The target is a DUF222 domain-containing protein from Mycobacteriales, or possibly one domain of it.

Target sequence: MSAVELLGQAQRILNEPRPDGLSSRMAAFLARQALEQLIEQRCERLGAPVAWASTRSKLVVLRSLDSEEAADSAAIAWNRLSSACHVHAFELQPSAAEVRHLCGVVASLLPA

Starting nanobody, numbered sequentially along the chain: QVQLVESGGGLVQVGGSLRLSCVVSGSVSNILAIGWYRQAPGKRREMVADIDIGGILNYAGSVKGRFTISRDNAKKTSYLQMNNVKPEDTGVYYCRLDFREPYWGQGTQVTVSS

Backbone model:
């Protein structure tokens, strides 16, 4: 699925939460996957194909070749989404408002 | 500041048609979705239709085949074409923009009369 399709699905999940209370975490997984695709694609467009590298390595590359502001924004979003993804089902789930905000940050990284 | 202004509501007879408009003002890019919700008297606000960031249309089962959502990017406007309206369609219709936070319009009343 494309990053755009993943973000669309995340938005639908946030707007129609399931009774099990895990909708915010599911949306966070989709948004993080979209973000990871966008980070890799941007590195490739900047001449650094790093598909085999970790997301942290790709963010270092992005910071070196793109703006520090874009790379830092992506890194913050990735860390917050990763935290949301690792919450156990019985723990306090990430807020829908926070995940929606992070989806918007990810959308801002879409190519023009 | 992002603002949504709905228009086009009013009185319509059962089986008739009505077109709602939502004009988006302000600087917005990369929205997650734009759509329409409605609230009937004594009921909770429910989704009617939306267009997501990928351009996929989604409809509530109760309006599928009768309502059509569309958008005009040049005019920054979303439309809800309501055909073959039923008494159950009566309510206040709200435009909603899903961005980093949700934005709502003030609402426009639709009243279906027999």
């Amino acid at each position: 699925m494309s990053a755009v399709e993943l973000l669309g699905q995340a938005q639908r999940i946030l707007n129609e939460p399931r009774p099990d209370g895990l909708s915010s975490r599911m949306a966070a997984f989709l948004a993080r996957q979209a973000l990871e695709q966008l980070i890799e694609q941007r590195c490739e467009r900047l001449g650094a194909p790093v598909a085999w590298a970790s997301t942290r390595s790709k963010l270092v590359v992005l910071r070196s070749l793109d703006s520090e502001e874009a790379a830092d924004s992506a890194a913050i979003a990735w860390n917050r989404l990763s935290s949301a993804c690792h919450v156990h089902a019985f723990e306090l789930q990430p807020s829908a408002a926070e995940v929606r905000h992070l989806c918007g940050v990810v959308a801002s990284l879409l190519p023009a | 500041q992002v603002q949504l202004v709905e228009s086009g509501g009013g009185l319509v007879q059962v089986g008739g048609s009505l077109r709602l408009s939502c004009v988006v003002s302000g600087s917005v890019s990369n929205i997650l979705a734009i759509g329409w919700y409605r609230q009937a008297p004594g009921k909770r606000r429910e989704m009617v239709a939306d267009i997501d960031i990928g351009g996929i249309l989604n409809y509530a089962g109760s309006v599928k085949g009768r309502f059509t959502i569309s958008r005009d990017n040049a005019k920054k406007t979303s439309y809800l074409q309501m055909n073959n309206v039923k008494p159950e369609d009566t309510g206040v219709y709200y435009c909603r923009l899903d961005f980093r936070e949700p934005y709502w319009g003030q609402g426009t009343q639709v009243t279906v009369s027999s």

All structures here were computed rather than measured, as was every verdict on whether a change helps binding, hurts it or leaves it alone.

## G54→D

Replacing G54→D in the nanobody's CDR2 was predicted to weaken binding sharply. The glycine had only grazed V4, on a target helix, and with aspartate the complex could not be modelled with confidence. A charged side chain may have been hard to accommodate in the loop as it then sat. The starting design was kept.

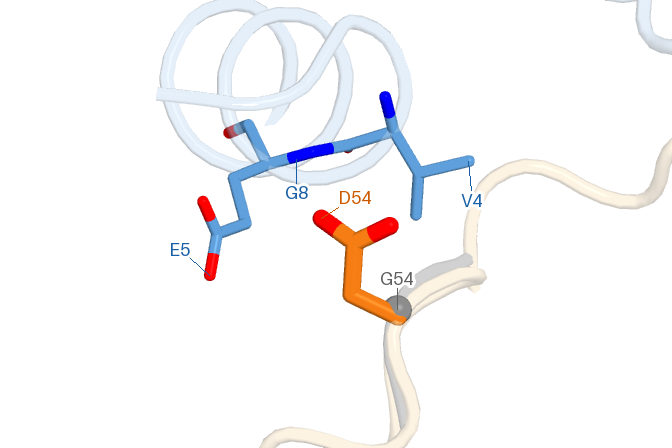
G54→D laid onto the earlier pose near target V4, E5 and G8, with the old residue in gray, the new side chain in orange and target residues in blue. Dashes in these pictures mark polar contacts in a single prediction; the text follows the consensus of the predictions, so the two can differ.

## I53→W and R100→H

This mutant, with I53→W in CDR2 and R100→H in CDR3, was a predicted loss. I53 had nestled against the target's hydrophobic V4, L7 and L110. Tryptophan lay against L7, Q11 and A107 instead, with a backbone hydrogen bond to Q11. Histidine kept the arginine's contact with target H101 and V105, but not G104.

In CDR1, the binder's N30 lost its hold on target A107. The bulky tryptophan may have displaced it, though the effects of the two replacements could not be separated. Neither was kept.

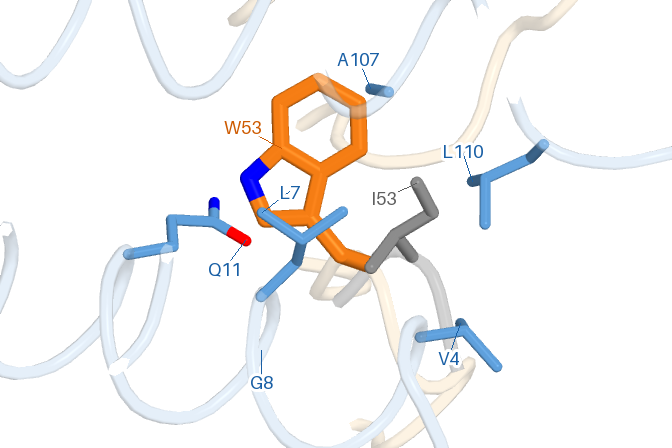
I53→W with target V4, L7, G8, Q11, A107 and L110.

## I53→L

On its own, I53→L brought a large predicted loss, and no reliable binding arrangement emerged. Leucine is as large and as greasy as isoleucine, but it branches one carbon farther from the backbone. That suggests the patch formed by target V4, L7 and L110 is sensitive to shape as well as hydrophobicity. Isoleucine stayed.

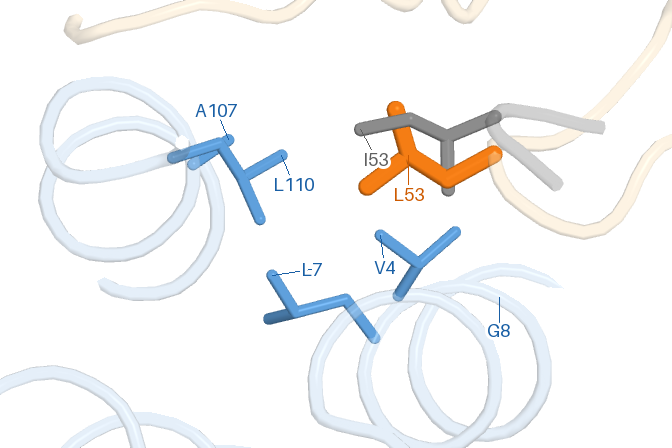
I53→L with target V4, L7, G8, A107 and L110.

## D50→W and P102→Q

Together, D50→W in CDR2 and P102→Q in CDR3 were predicted to be very harmful. Both original residues were marginal to the interface, D50 brushing target Q11 and P102 brushing target R100. The mutant had no dependable placement on the target. Tryptophan might have crowded its neighbours, but either replacement could have been responsible, and both were dropped.

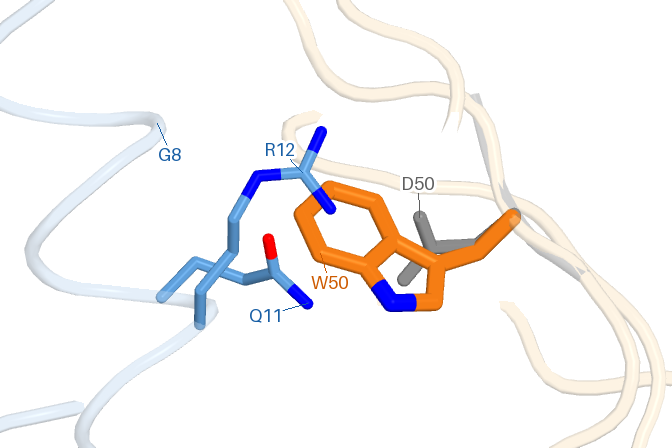
D50→W overlaid on the earlier pose, beside target G8, Q11 and R12.

## I53→Y and R100→Y

Combining I53→Y and R100→Y was also predicted to weaken binding greatly, leaving the docking uncertain. The binder gave up both the isoleucine at the hydrophobic patch and the arginine that lay along target H101, G104 and V105. Rigid aromatic rings may fit these helical surfaces less well, though the pair did not reveal which mattered more. The starting design remained the best so far.

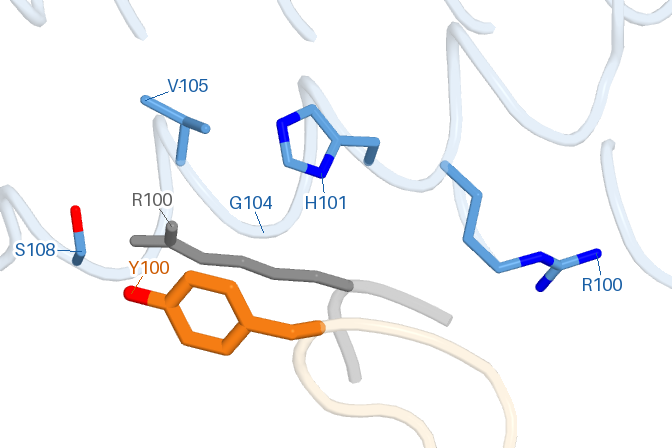
R100→Y overlaid on the earlier pose, with target R100, H101, G104, V105 and S108.

## P102→V

The CDR3 replacement P102→V was predicted to strengthen binding. Where proline had scarcely reached target R100, valine rested against it. A small branched hydrocarbon can cover the nonpolar stretch of an arginine side chain, which may explain the gain. It came even though the binder's D98 lost its salt bridge to that arginine in this model. The mutant became the best design so far.

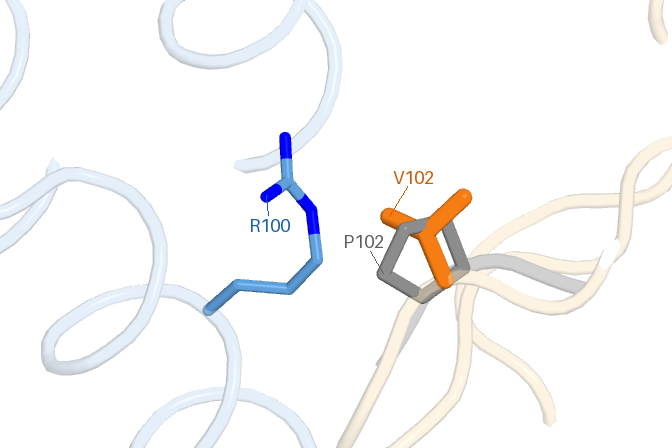
P102→V beside target R100.

## F99→L

Next, F99→L in CDR3 gave a predicted gain and was carried forward with V102. Phenylalanine had made only glancing contact with target R100 and G104, and leucine merely skimmed R100.

The neighbours shifted, however. The binder's R100 gained a backbone-to-backbone hydrogen bond with target H101 and lost its bond to S108, while D98 stopped resting against target Q11. Leucine may have let the loop settle better, but the contacts offered no clear explanation.

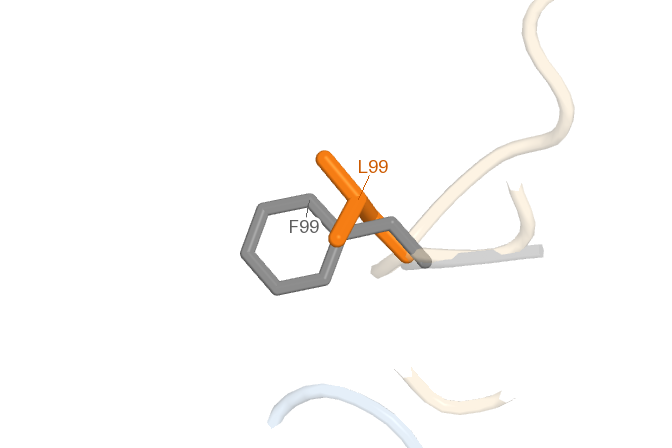
F99→L, with no target residue near enough to be drawn.

## G54→K

With G54→K, predicted binding fell steeply, and the nanobody could not be placed with any certainty. Lysine put a long, positive side chain where glycine had just brushed target V4. Crowding is one possible cause, and repulsion from target R12, on the same helix, is another. The replacement was discarded.

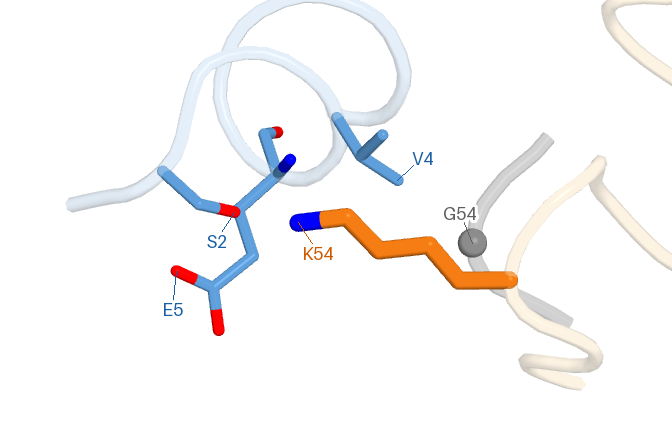
G54→K superimposed on the earlier pose, near target S2, V4 and E5.

## E101→Q

Despite its modest chemistry, E101→Q in CDR3 was predicted to be very harmful. Glutamate and glutamine both sat at the fringe of target R100, so the contacts did not explain the drop. The amide keeps the shape but removes the negative charge, hinting that a longer-range attraction to that arginine mattered. E101 was retained.

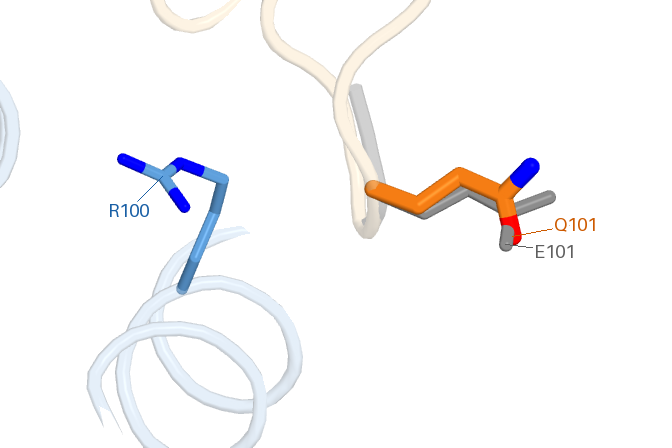
E101→Q beside target R100.

## D52→Y and G54→D

The CDR2 pair D52→Y and G54→D was predicted to strengthen binding, and it became the best design so far. D52 had touched target G8 and formed a salt bridge with R12. Tyrosine instead lay against Q11 and R12 and hydrogen-bonded to N15. The new D54 took over the salt bridge to R12 and settled against V4 and E5.

Around them, the binder's N30 gained contact with target L110, L32 with A107, and I56 with R12, while A33 left Q11 and I53 left L110.

G54→D alone had been a large predicted loss, so its effect depended on context. Perhaps aspartates at both 52 and 54 repelled each other or competed for R12, whereas this pair moved the charge and added a ring. D52→Y was never tested alone, so the credit goes to the combination.

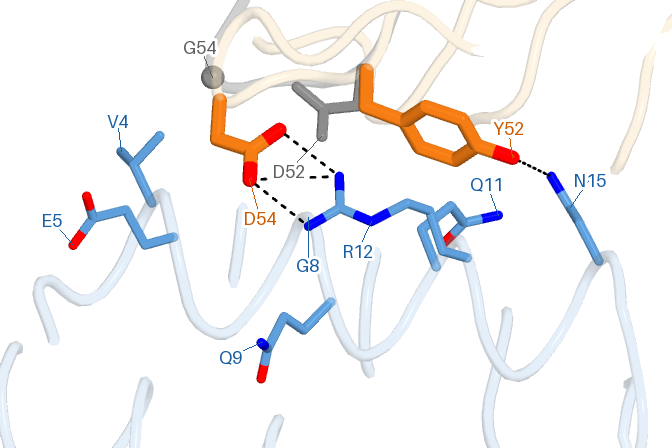
D52→Y and G54→D with target V4, E5, G8, Q9, Q11, R12 and N15.

## N58→D and R100→K

Making N58→D in CDR2 and R100→K in CDR3 was predicted to be harmless, with no real gain. N58 had hydrogen-bonded to E16 in a target loop, and aspartate put a like charge there. Lysine still lay along target H101, G104 and V105, but lacked the hydrogen bonds to H101 and S108 that arginine made in the best design so far. A long, flexible side chain may matter more there than those bonds. The pair was not adopted.

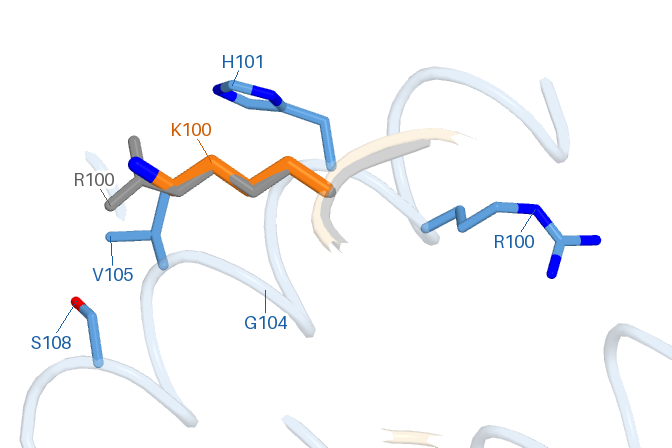
R100→K with target R100, H101, G104, V105 and S108.

## D54→L and N58→E

A large predicted loss followed D54→L and N58→E, and the modelling gave no trustworthy complex. Leucine could not keep the salt bridge to target R12, and glutamate replaced the hydrogen-bond partner of target E16 with another negative charge. Since an acid at 58 had been tolerated in the previous mutant, suspicion fell more on position 54, without proof. Both were set aside.

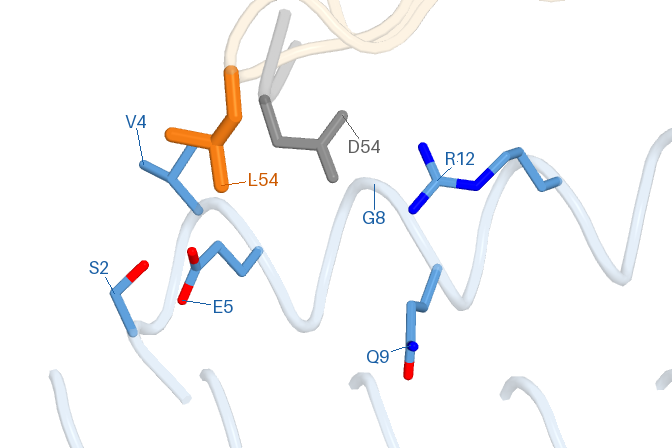
D54→L placed on the earlier pose, with target S2, V4, E5, G8, Q9 and R12.

## N30→Y

In CDR1, N30→Y left predicted binding about the same. Asparagine had touched target A107 and L110 and hydrogen-bonded to the backbone of A107. Tyrosine kept both packing contacts and bonded to the backbone of P111 instead. This edge of the site seemed to have room for a ring without rewarding it, and N30 stayed.

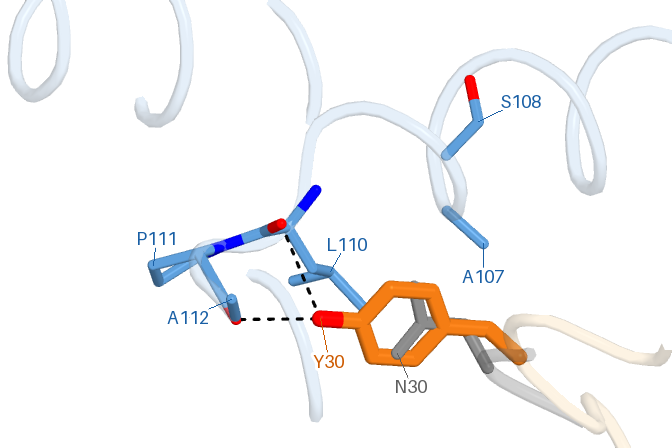
N30→Y with target A107, S108, L110, P111 and A112.

## N30→D and Y52→N

The mutant carrying N30→D and Y52→N was predicted to bind far more weakly, and its position on the target was unresolved. Aspartate lacks the amide with which N30 could donate a hydrogen bond to the backbone of target A107. Asparagine at 52 is probably too short to cover target Q11 and R12 while reaching N15. Either could have contributed, and neither was kept.

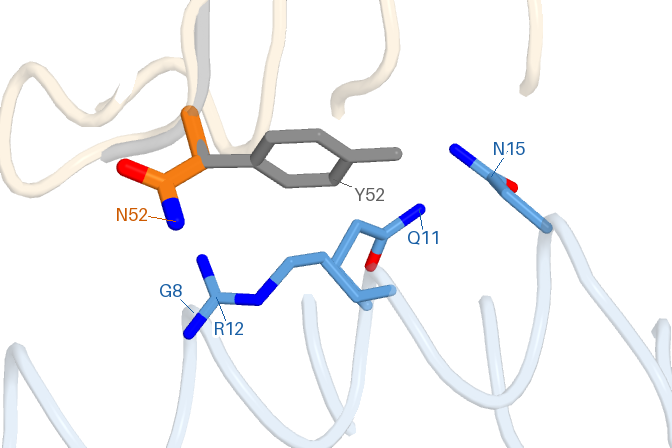
Y52→N placed on the earlier pose, with target G8, Q11, R12 and N15.

## L99→A

Trimming CDR3 with L99→A was predicted to weaken binding severely, although both residues only skirted target R100 and G104. The contact changes appeared elsewhere. The binder's Y52 lost its hydrogen bond to target N15, L32 left A107, N30 slid from L110 to S108, and D54 picked up G8.

With phenylalanine and alanine both less favorable, a medium-sized side chain here may support the loop and the way the nanobody sits. Leucine was retained.

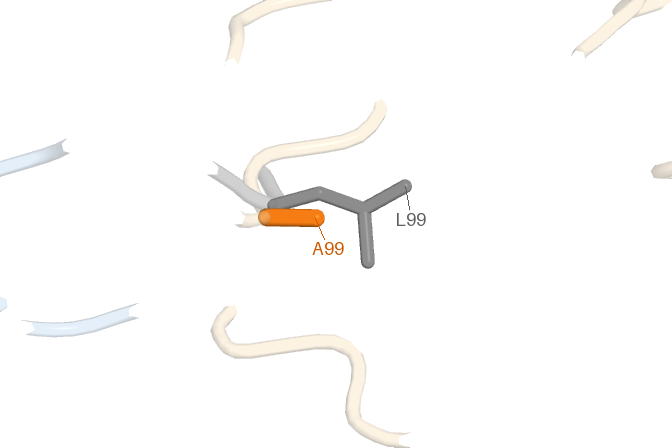
L99→A, with no target residue within drawing range.

## N30→A

Predicted binding was essentially unchanged by N30→A. Alanine still touched target A107, but gave up the backbone hydrogen bond and the contact with L110. The binder's R100 also lost its bond to target S108. Those interactions therefore looked dispensable, and with tyrosine tolerated too, position 30 seemed indifferent to size. The best design so far kept its asparagine.

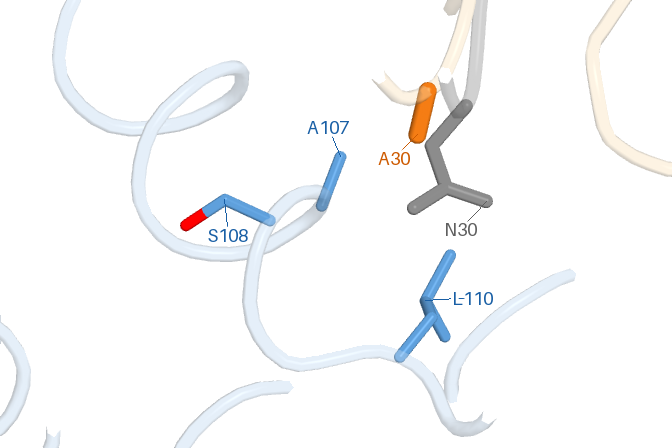
N30→A with target A107, S108 and L110.

## D54→F

The single replacement D54→F was predicted to be very harmful, yielding no convincing bound structure. It exchanged the salt bridge to target R12 for a large nonpolar ring where aspartate had fitted against V4 and E5. Together with the lysine and leucine mutants, this suggested that the spot suits a small side chain, acidic when Y52 is present. D54 stayed.

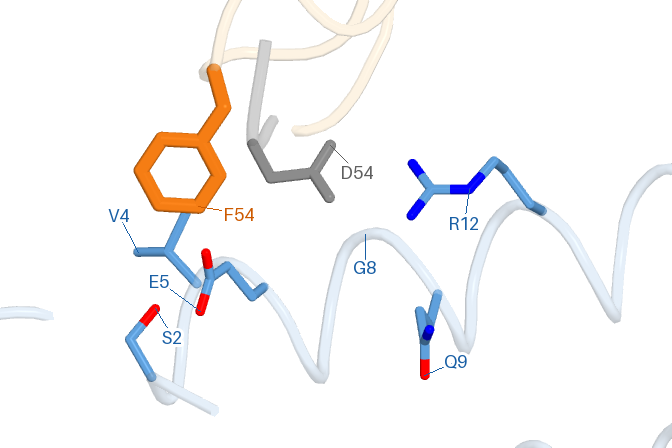
D54→F superimposed on the earlier pose, with target S2, V4, E5, G8, Q9 and R12.

## I53→A and R100→E

Pairing I53→A with R100→E produced a large predicted loss, with no well-defined binding mode. Alanine removed most of the side chain that covered target V4 and L7. Glutamate shortened the residue lying along target H101, G104 and V105 and reversed its charge. Both ends of the interface were altered at once, so the blame could not be divided, and the pair was dropped.

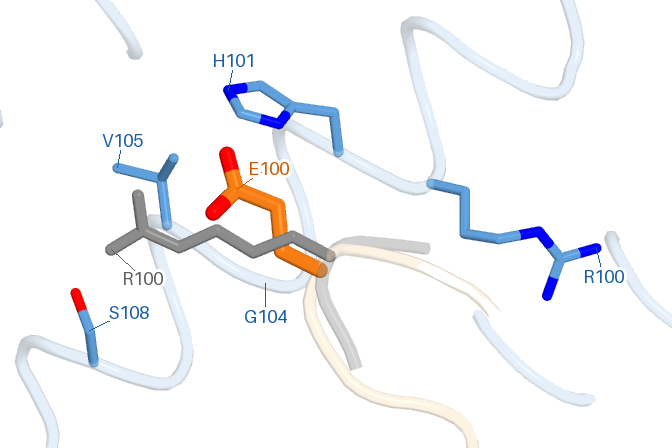
R100→E laid onto the earlier pose, with target R100, H101, G104, V105 and S108.

## E101→D

The replacement E101→D made no appreciable difference to predicted binding and was not adopted. Glutamate had grazed target R100, while the shorter aspartate had no consistent contact with the target. Set beside the large predicted loss with glutamine, this suggested that the negative charge matters more than direct contact.

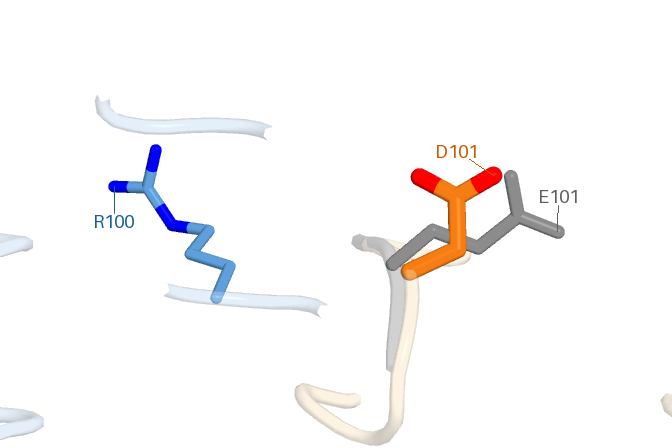
E101→D beside target R100.

## What the predictions favor

The best design overall carried D52→Y, G54→D, F99→L and P102→V. It was predicted to bind far better than the starting nanobody, with a confidently modelled interface.

Final sequence: QVQLVESGGGLVQVGGSLRLSCVVSGSVSNILAIGWYRQAPGKRREMVADIYIDGILNYAGSVKGRFTISRDNAKKTSYLQMNNVKPEDTGVYYCRLDLREVYWGQGTQVTVSS

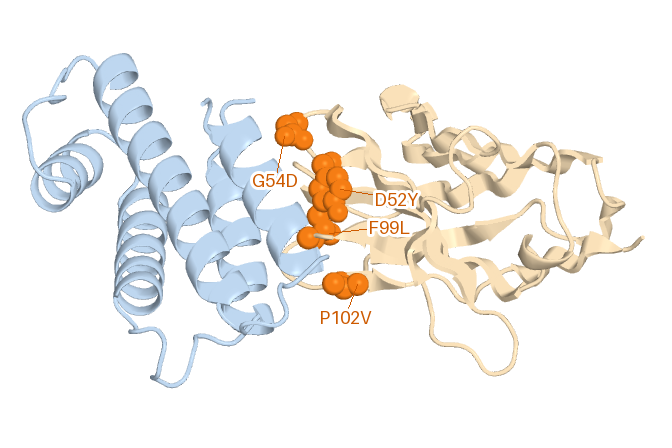
The final complex, with the target in pale blue, the binder in pale orange and the side chains that differ from the start as orange spheres.

Against the target helix running from V4 to N15, the predictions favor a mix of close hydrophobic fit and polar partners. The binder's I53 covers target V4 and L7, and its L32 sits among L7, Q11, C103 and A107. Aromatic Y52 and acidic D54 are favored as a pair, with the ring over target Q11 and R12 and the acid bridging to R12. The binder's R96 and D98, never varied, hydrogen-bond to target N15, and D98 also engages target Q11 and R100.

On the other helix, the models favor a long basic side chain at binder position 100, lying along target H101, G104 and V105. Near target R100, they favor an acid at binder position 101 and valine at 102, with leucine at 99 probably supporting the loop. Binder position 30 appears permissive, accepting alanine or tyrosine.

The predictions argue against replacing I53, even with leucine, and against bulky or positive residues at 54. They also disfavor aspartates at both 52 and 54, shrinking L99 to alanine, and removing the charge at 101.